# Fitting a minibinder to a bacterial DUF669 domain

The surface this binder covers is a patchwork of oily and charged side chains. Tyrosines, phenylalanines and leucines from the target's strands and helices form a broad hydrophobic face, bordered by lysine-bearing loops. The target is a bacterial DUF669 domain-containing protein, and the binder is a 90-residue, four-helix miniprotein.

Target sequence: MSLKDLANQTLENFNPQTDNASQQEAQGLPEGEFDVVLNSIKFHVYDSGYECIALDCEVIAGDNVGQHEFININLDPDFVAKDEKGNPYKLYEKYPNLLTTNIKYISQLAFATGVTLEEDDWEDMISLGQAFNDQEAKGSQFILEVSKSQNKAKTKTYTNYVFAKYADDPFGAGNQIEVSDEDIPF

Starting binder: SERKDMIRGLYSRLMSLLDNLEAPDDDDEDDEEADDMIIFRMQNIFYMLVDLMDKESMERAVSLFDGFLGGMEPSDFRSKFEEIMREVLQ

Folding the sequences together gives this model.
């Protein structure tokens, strides 16, 4: 096969102005564990009016180094989403486990970055964002675990995360963490 | 530029989610949940993407995305959104 033939086949559906040459960046991070640095975490309001805790996680080692995973964590219990037909619905009334998952993400992220969240910090997303900022979570390094959930037909996927703290010094004078359900911050 | 690289990445990610949404599915409930989650993720990526555009391009993109959520054919959305992205990335 000539260079001309290979180029025609490769570029048939490729737009150099808008497409990436690498499929990896186009798909976001693949399933796996990634060493990341937290470039930012903040309460953010997009121009649309959408409010979230916004994360910029950057891979710092391995094959995906320099790649960003941007994560928006919505904690508005009354958030109204739209379905495929454009009909509004209350997201967390339909999918209450999604809100509890997002709360667990914040708790994991706090643990992974060394942030302690008090009851008052959970008042709203502004207060949560302020707690992370006040305790200098920016620049923290942790493991981002990425997994993909699928429908039964395995034709659709969506992404799940784990924010995992690096292991402590295993010999740090008996300061190993003993965690029970009652001791987990959330 | 770094800004244009971020725009390219987010655009590619949005189109990948659209491909995922268009994937064939059966008529059961876990496909509905998967679609709802994909659309929600598309909205999140879209919000990030339009914040990087100039005001005129952002307004066009928002109007188009609202049309998509209102039932526009995915192929029409994809084609018209590509036109916007071509101009943004010039």
């Amino acid at each position: 096969m000539s260079l001309k033939d290979l180029a025609n086949q490769t570029l048939e559906n490729f737009n150099p102005q808008t497409d990436n040459a690498s499929q990896q960046e186009a798909q976001g991070l693949p399933e796996g564990e990634f060493d990341v640095v937290l470039n930012s975490i903040k309460f953010h309001v997009y121009d649309s009016g959408y409010e979230c805790i916004a994360l910029d996680c950057e891979v710092i080692a391995g094959d995906n180094v320099g790649q960003h995973e941007f994560i928006n964590i919505n904690l508005d219990p009354d958030f109204v989403a739209k379905d495929e037909k454009g009909n509004p619905y209350k997201l967390y009334e339909k999918y209450p486990n999604l809100l509890t998952t997002n709360i667990k993400y914040i708790s994991q992220l706090a643990f992974a970055t060394g942030v302690t969240l008090e009851e008052d910090d959970w008042e709203d997303m502004i207060s949560l964002g302020q707690a992370f900022n006040d305790q200098e979570a920016k620049g923290s390094q942790f493991i981002l675990e990425v997994s993909k959930s699928q429908n039964k037909a395995k034709t659709k996927t969506y992404t799940n995360y784990v924010f995992a703290k690096y292991a402590d010094d295993p010999f740090g004078a008996g300061n190993q963490i003993e965690v029970s359900d009652e001791d987990i911050p959330f | 530029s770094e800004r244009k690289d971020m725009i390219r990445g987010l655009y590619s990610r949005l189109m990948s989610l659209l491909d995922n949404l268009e994937a064939p599915d059966d008529d059961d409930e876990d496909d509905e949940e998967a679609d709802d989650m994909i659309i929600f993720r598309m909205q999140n990526i879209f919000y990030m993407l339009v914040d990087l555009m100039d005001k005129e391009s952002m307004e066009r993109a928002v109007s188009l995305f609202d049309g998509f959520l209102g039932g526009m054919e995915p192929s029409d959305f994809r084609s018209k959104f590509e036109e916007i992205m071509r101009e943004v990335l010039q």

The binder's helix 2 lies across that face, with helix 1 and an acidic loop alongside. Every structure and binding outcome here is computed, not measured. Each step edits the running best, initially the starting binder, and is compared with it.

## Helix 1 and the outskirts

Step 1 raises a flag on N20H: a predicted affinity loss. The binder's N20, in helix 1, hydrogen-bonds to both the side chain and backbone of target T157. Histidine rests against target K156 and T157 but loses those bonds, and binder Y11 slips off target T18. The small amide probably suits this strand better than a ring does. The edit is dropped.

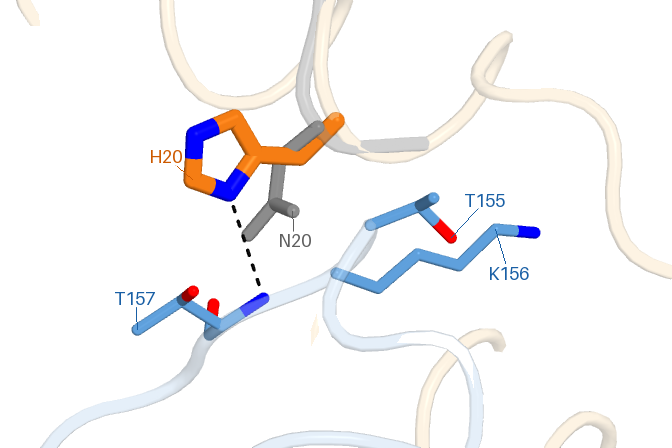
N20H beside target T155, K156 and T157, with the old side chain gray, the new one orange and target residues blue. The close-ups each come from a single predicted structure, whose polar contacts are dashed; some don't hold up in repeat predictions, and the text doesn't count them.

Step 2 is G67A, in helix 3, and all told, the variant is predicted to bind no differently. Alanine generally suits a helix better than glycine, but neither keeps hold of the target here. The running best stands.

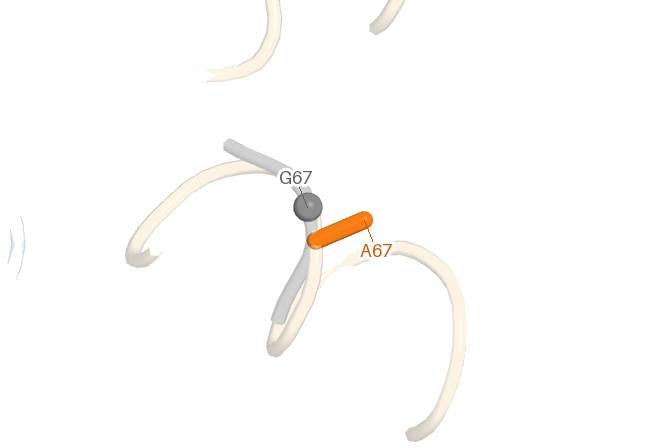
G67A, with no target residue close enough to draw.

Step 3 combines D5N and D19A in helix 1 with M72G in a loop. Versus the running best, the trio is predicted to bind worse. None of these positions has a lasting target contact before or after, yet binder Y11, M37 and R86 lose their links to target T18, Y158 and Q17, respectively. The effect may be indirect, and no single edit can be blamed. All are discarded.

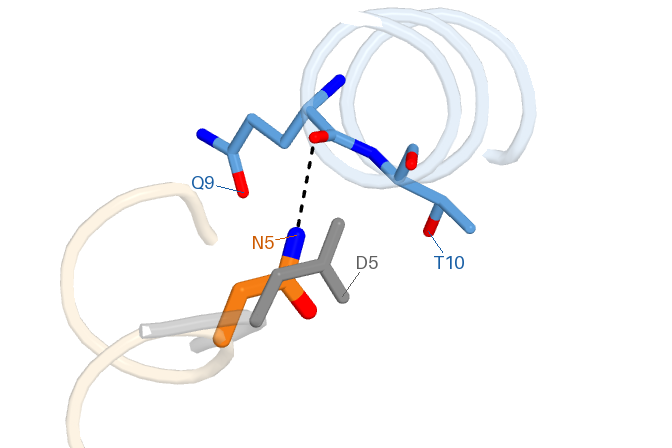
D5N with target Q9 and T10.

## The acidic end of helix 2 and its surroundings

Step 4 makes D36E, and the modelled variant binds far less favorably than the running best. The binder's D36 nestles against target Y89 and Y95, hydrogen-bonds to Y95 and forms a salt bridge with K94. With glutamate, the complex has no reliable predicted arrangement. The charge is unchanged, so the extra methylene is the likely problem, perhaps pushing the carboxylate past its partners. D36 stays.

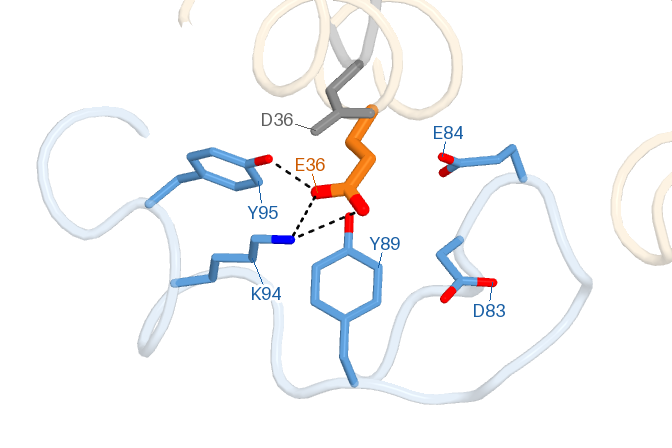
D36E among target D83, E84, Y89, K94 and Y95.

Step 5, with N20A, A23G and D30E, draws a flag for a predicted affinity loss. Binder A20 has a backbone hydrogen bond to target K156 but lacks the bonds to T157. In the following loop, G23 gives up alanine's contact with target T155 and K156. In helix 2, E30 loses aspartate's hold on target N151 and K152. Each change could loosen the grip on this target loop, and the set is dropped.

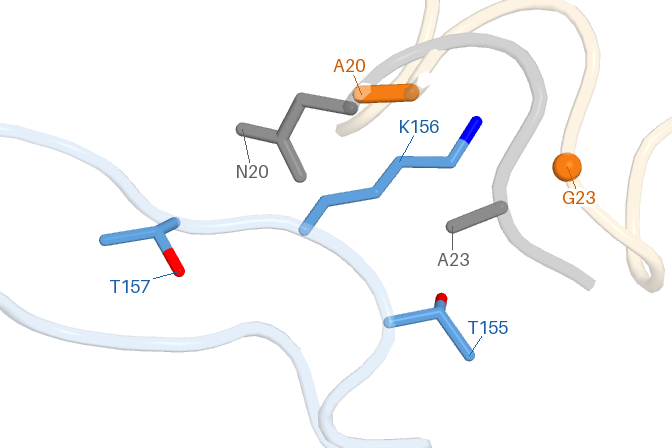
N20A and A23G next to target T155, K156 and T157.

Step 6 tries D66H in helix 3. All told, this variant is expected to bind more weakly and is set aside. It removes a negative charge, but neither residue engages the target consistently, so the contacts offer no explanation.

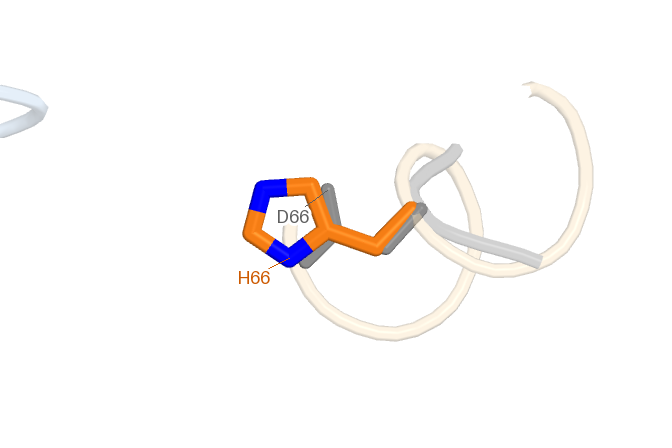
D66H, with no target residue within drawing range.

Step 7 brings together D5N, E33Y and G67A. Versus the running best, the combination is predicted to bind better. In helix 2, binder E33 touches target Y95, while Y33 reaches Y158 as well, plausibly because a broad ring suits these aromatic neighbors. Binder N5 only grazes target N20, and A67 remains out of contact. Elsewhere, binder R8 gains target T18, while R13 loses its salt bridge to target E69.

E33Y is the tempting explanation, especially since G67A alone made no difference, but it is not tested alone. All three edits enter the running best.

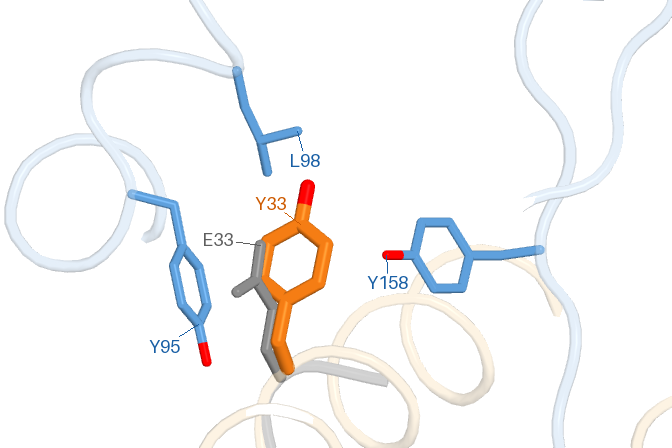
E33Y with target Y95, L98 and Y158.

Step 8 adds the aromatics D25W, I39Y and L69W, and the modelled complex is less favorable than the running best. Loop residue W25 still touches target K156 but cannot form aspartate's salt bridge. In helix 2, Y39 leaves target D83 and E84 and merely brushes K82. In helix 3, W69 keeps target K82 but loses a backbone hydrogen bond to G86. The added bulk seems not to repay these losses, and none of it is kept.

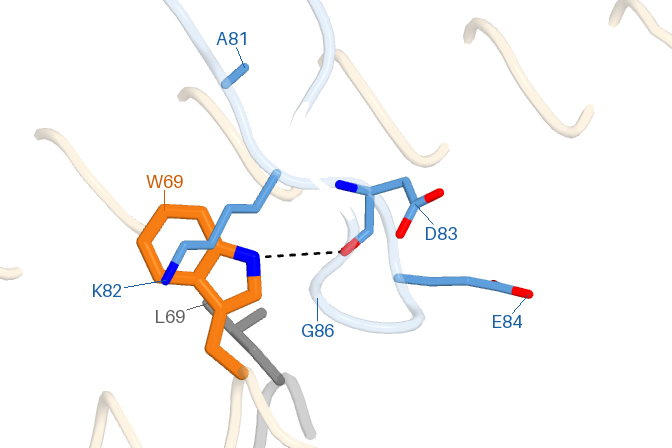
L69W near target A81, K82, D83, E84 and G86.

Step 9 puts a flag on E32V: a large predicted affinity loss. The binder's E32 forms a salt bridge with target K94, and with valine the binder finds no dependable placement. Valine removes the charge, and its branched side chain is also a poor helix former. Either could matter, and E32 stays.

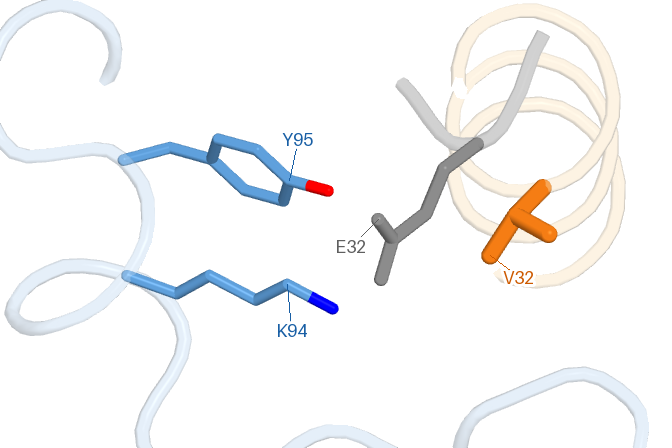
E32V, laid onto the earlier design's pose, with target K94 and Y95.

## The hydrophobic face and its flanks

Step 10 combines G9N, L21F and Y47I. All told, the variant is predicted to bind more weakly. In helix 1, the faint contacts of position 9 move from target N20 and A26 to H68 and F70, while F21 keeps its backbone bond to target K156 and adds contact with E84. In helix 2, I47 retains target Y46 and Y50 but loses S48. Isoleucine may cover this patch less well than tyrosine, though the edits cannot be separated. The set is dropped.

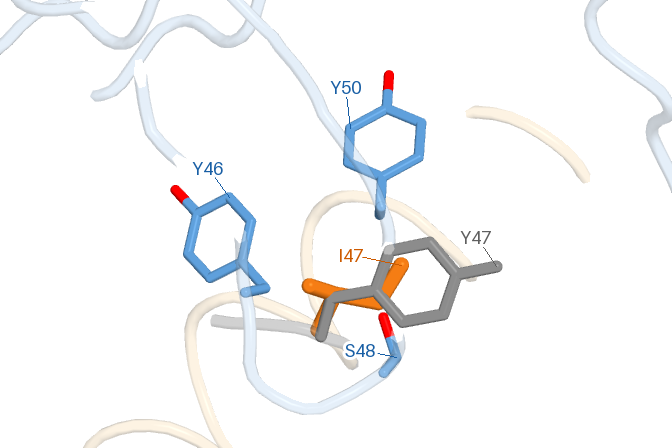
Y47I facing target Y46, S48 and Y50.

Step 11 is F40L, midway along helix 2. Versus the running best, it is predicted to bind better. Binder F40 leans on target F79 and L91, whereas leucine keeps only L91. Binder S16 also gains a hydrogen bond to the backbone of target A26, and D51 loses contact with target D47. A smaller, more flexible hydrophobe may let the helix settle more comfortably, even while touching less. L40 joins the running best.

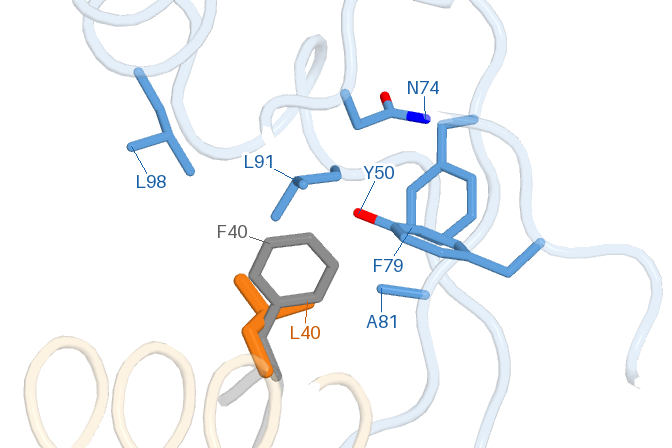
F40L amid target Y50, F79, L91 and L98.

Step 12 makes Y11M in helix 1, and the modelled variant binds about as favorably as the running best. Methionine gives up tyrosine's contact with target T18, and some other outlying contacts go too, suggesting that they contribute little. Y11 is retained.

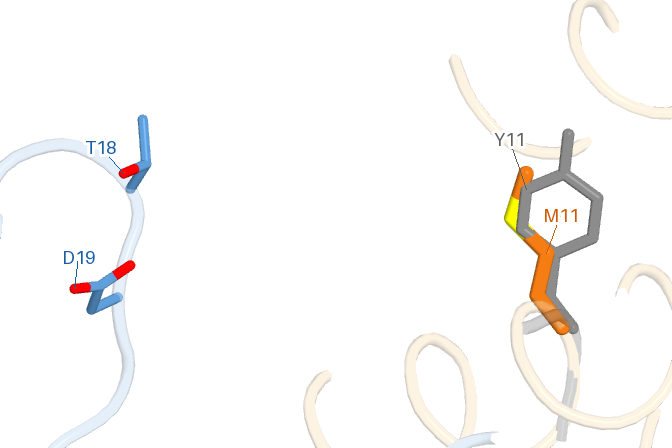
Y11M beside target T18 and D19.

Step 13, with R8K, A34S and D51Y, is flagged for a large predicted affinity loss. The binder shifts on the target. In helix 1, K8 meets target A26, where arginine skimmed Q17 through N20. In helix 2, S34 trades alanine's packing against target Y158 for a hydrogen bond to Y95. Binder Y51 lies against target H44 and Y46, escaping a like-charge pairing with D47 but losing the bond to its backbone. Reasonable local trades apparently add up to a poorer overall fit, and none is carried forward.

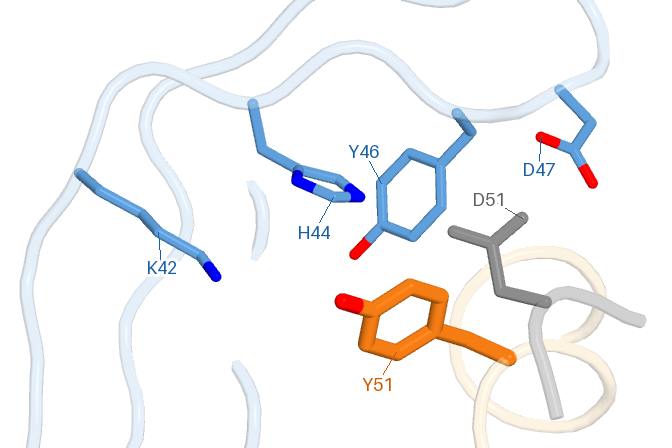
D51Y with target K42, H44, Y46 and D47.

Step 14 tries R86L in helix 4, and all told, predicted binding is about unchanged. Leucine preserves the packing and backbone hydrogen bond with target Q17 and also touches T18. A backbone bond needs no particular side chain, which may explain the tolerance. The running best keeps R86.

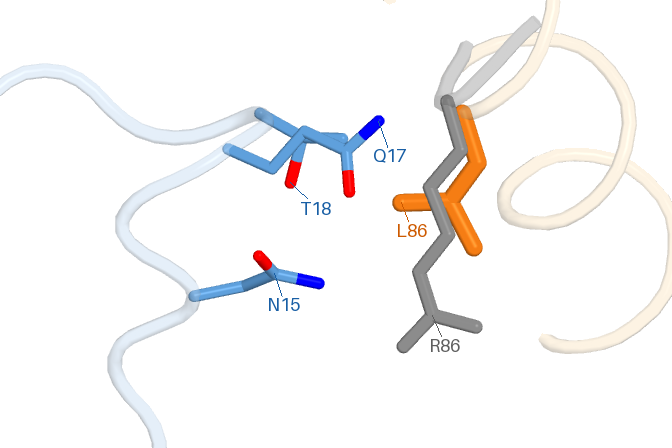
R86L near target N15, Q17 and T18.

Step 15 is Q43M, in helix 2. Versus the running best, it is predicted to bind far better. The binder's glutamine hardly reaches target K82, while methionine settles against target Y50 and L91. A flexible, nonpolar chain likely suits that oily spot better than an amide.

The binder also shifts, bringing its Y33 and D36 onto target N97, while helix 1 lets go of target T18 and loses its hydrogen bond to A26. The benefit may therefore include a reseating of the whole interface. M43 is kept.

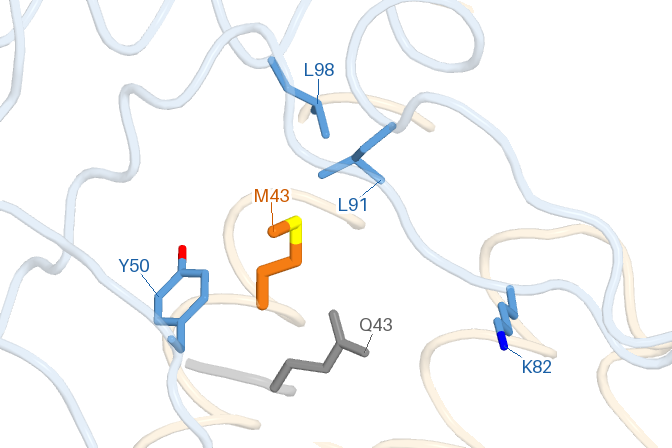
Q43M among target Y50, K82, L91 and L98.

## The whole interface

The best design carries D5N, E33Y, F40L, Q43M and G67A. It is predicted to bind far better than the start, with a confidently modelled interface.

Final binder: SERKNMIRGLYSRLMSLLDNLEAPDDDDEDDEYADDMIILRMMNIFYMLVDLMDKESMERAVSLFDAFLGGMEPSDFRSKFEEIMREVLQ

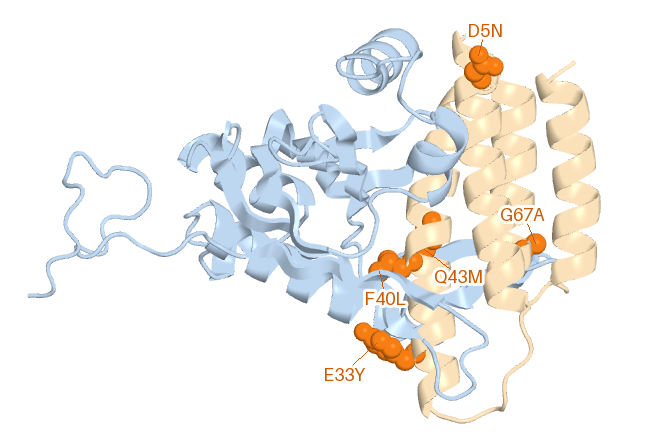
The final complex, with the target pale blue, the binder pale orange and side chains that differ from the start as orange spheres.

The predictions favor a binder anchored by helix 2, with flexible hydrophobes at its center: M43 against target Y50 and L91, and L40 against target L98 and T101. Binder Y47 and M48 extend that cover over target Y50, Y46 and F70. Tyrosine at binder position 33 suits target Y158, though its support comes from a combined edit.

Around this core, the predictions favor small polar and acidic side chains: binder N20 at the backbone of target T157, D25 and D35 at target K156, and a short aspartate at position 36. Binder E32 is also worth keeping, although neither it nor D36 pairs with target K94 in the final arrangement.

The models argue against lengthening D36, putting valine at 32, replacing N20 with histidine or adding several bulky rings at once. The outlying binder positions 11 and 86 look more forgiving, but D66H cautions that a position with no evident contact is not necessarily free to change.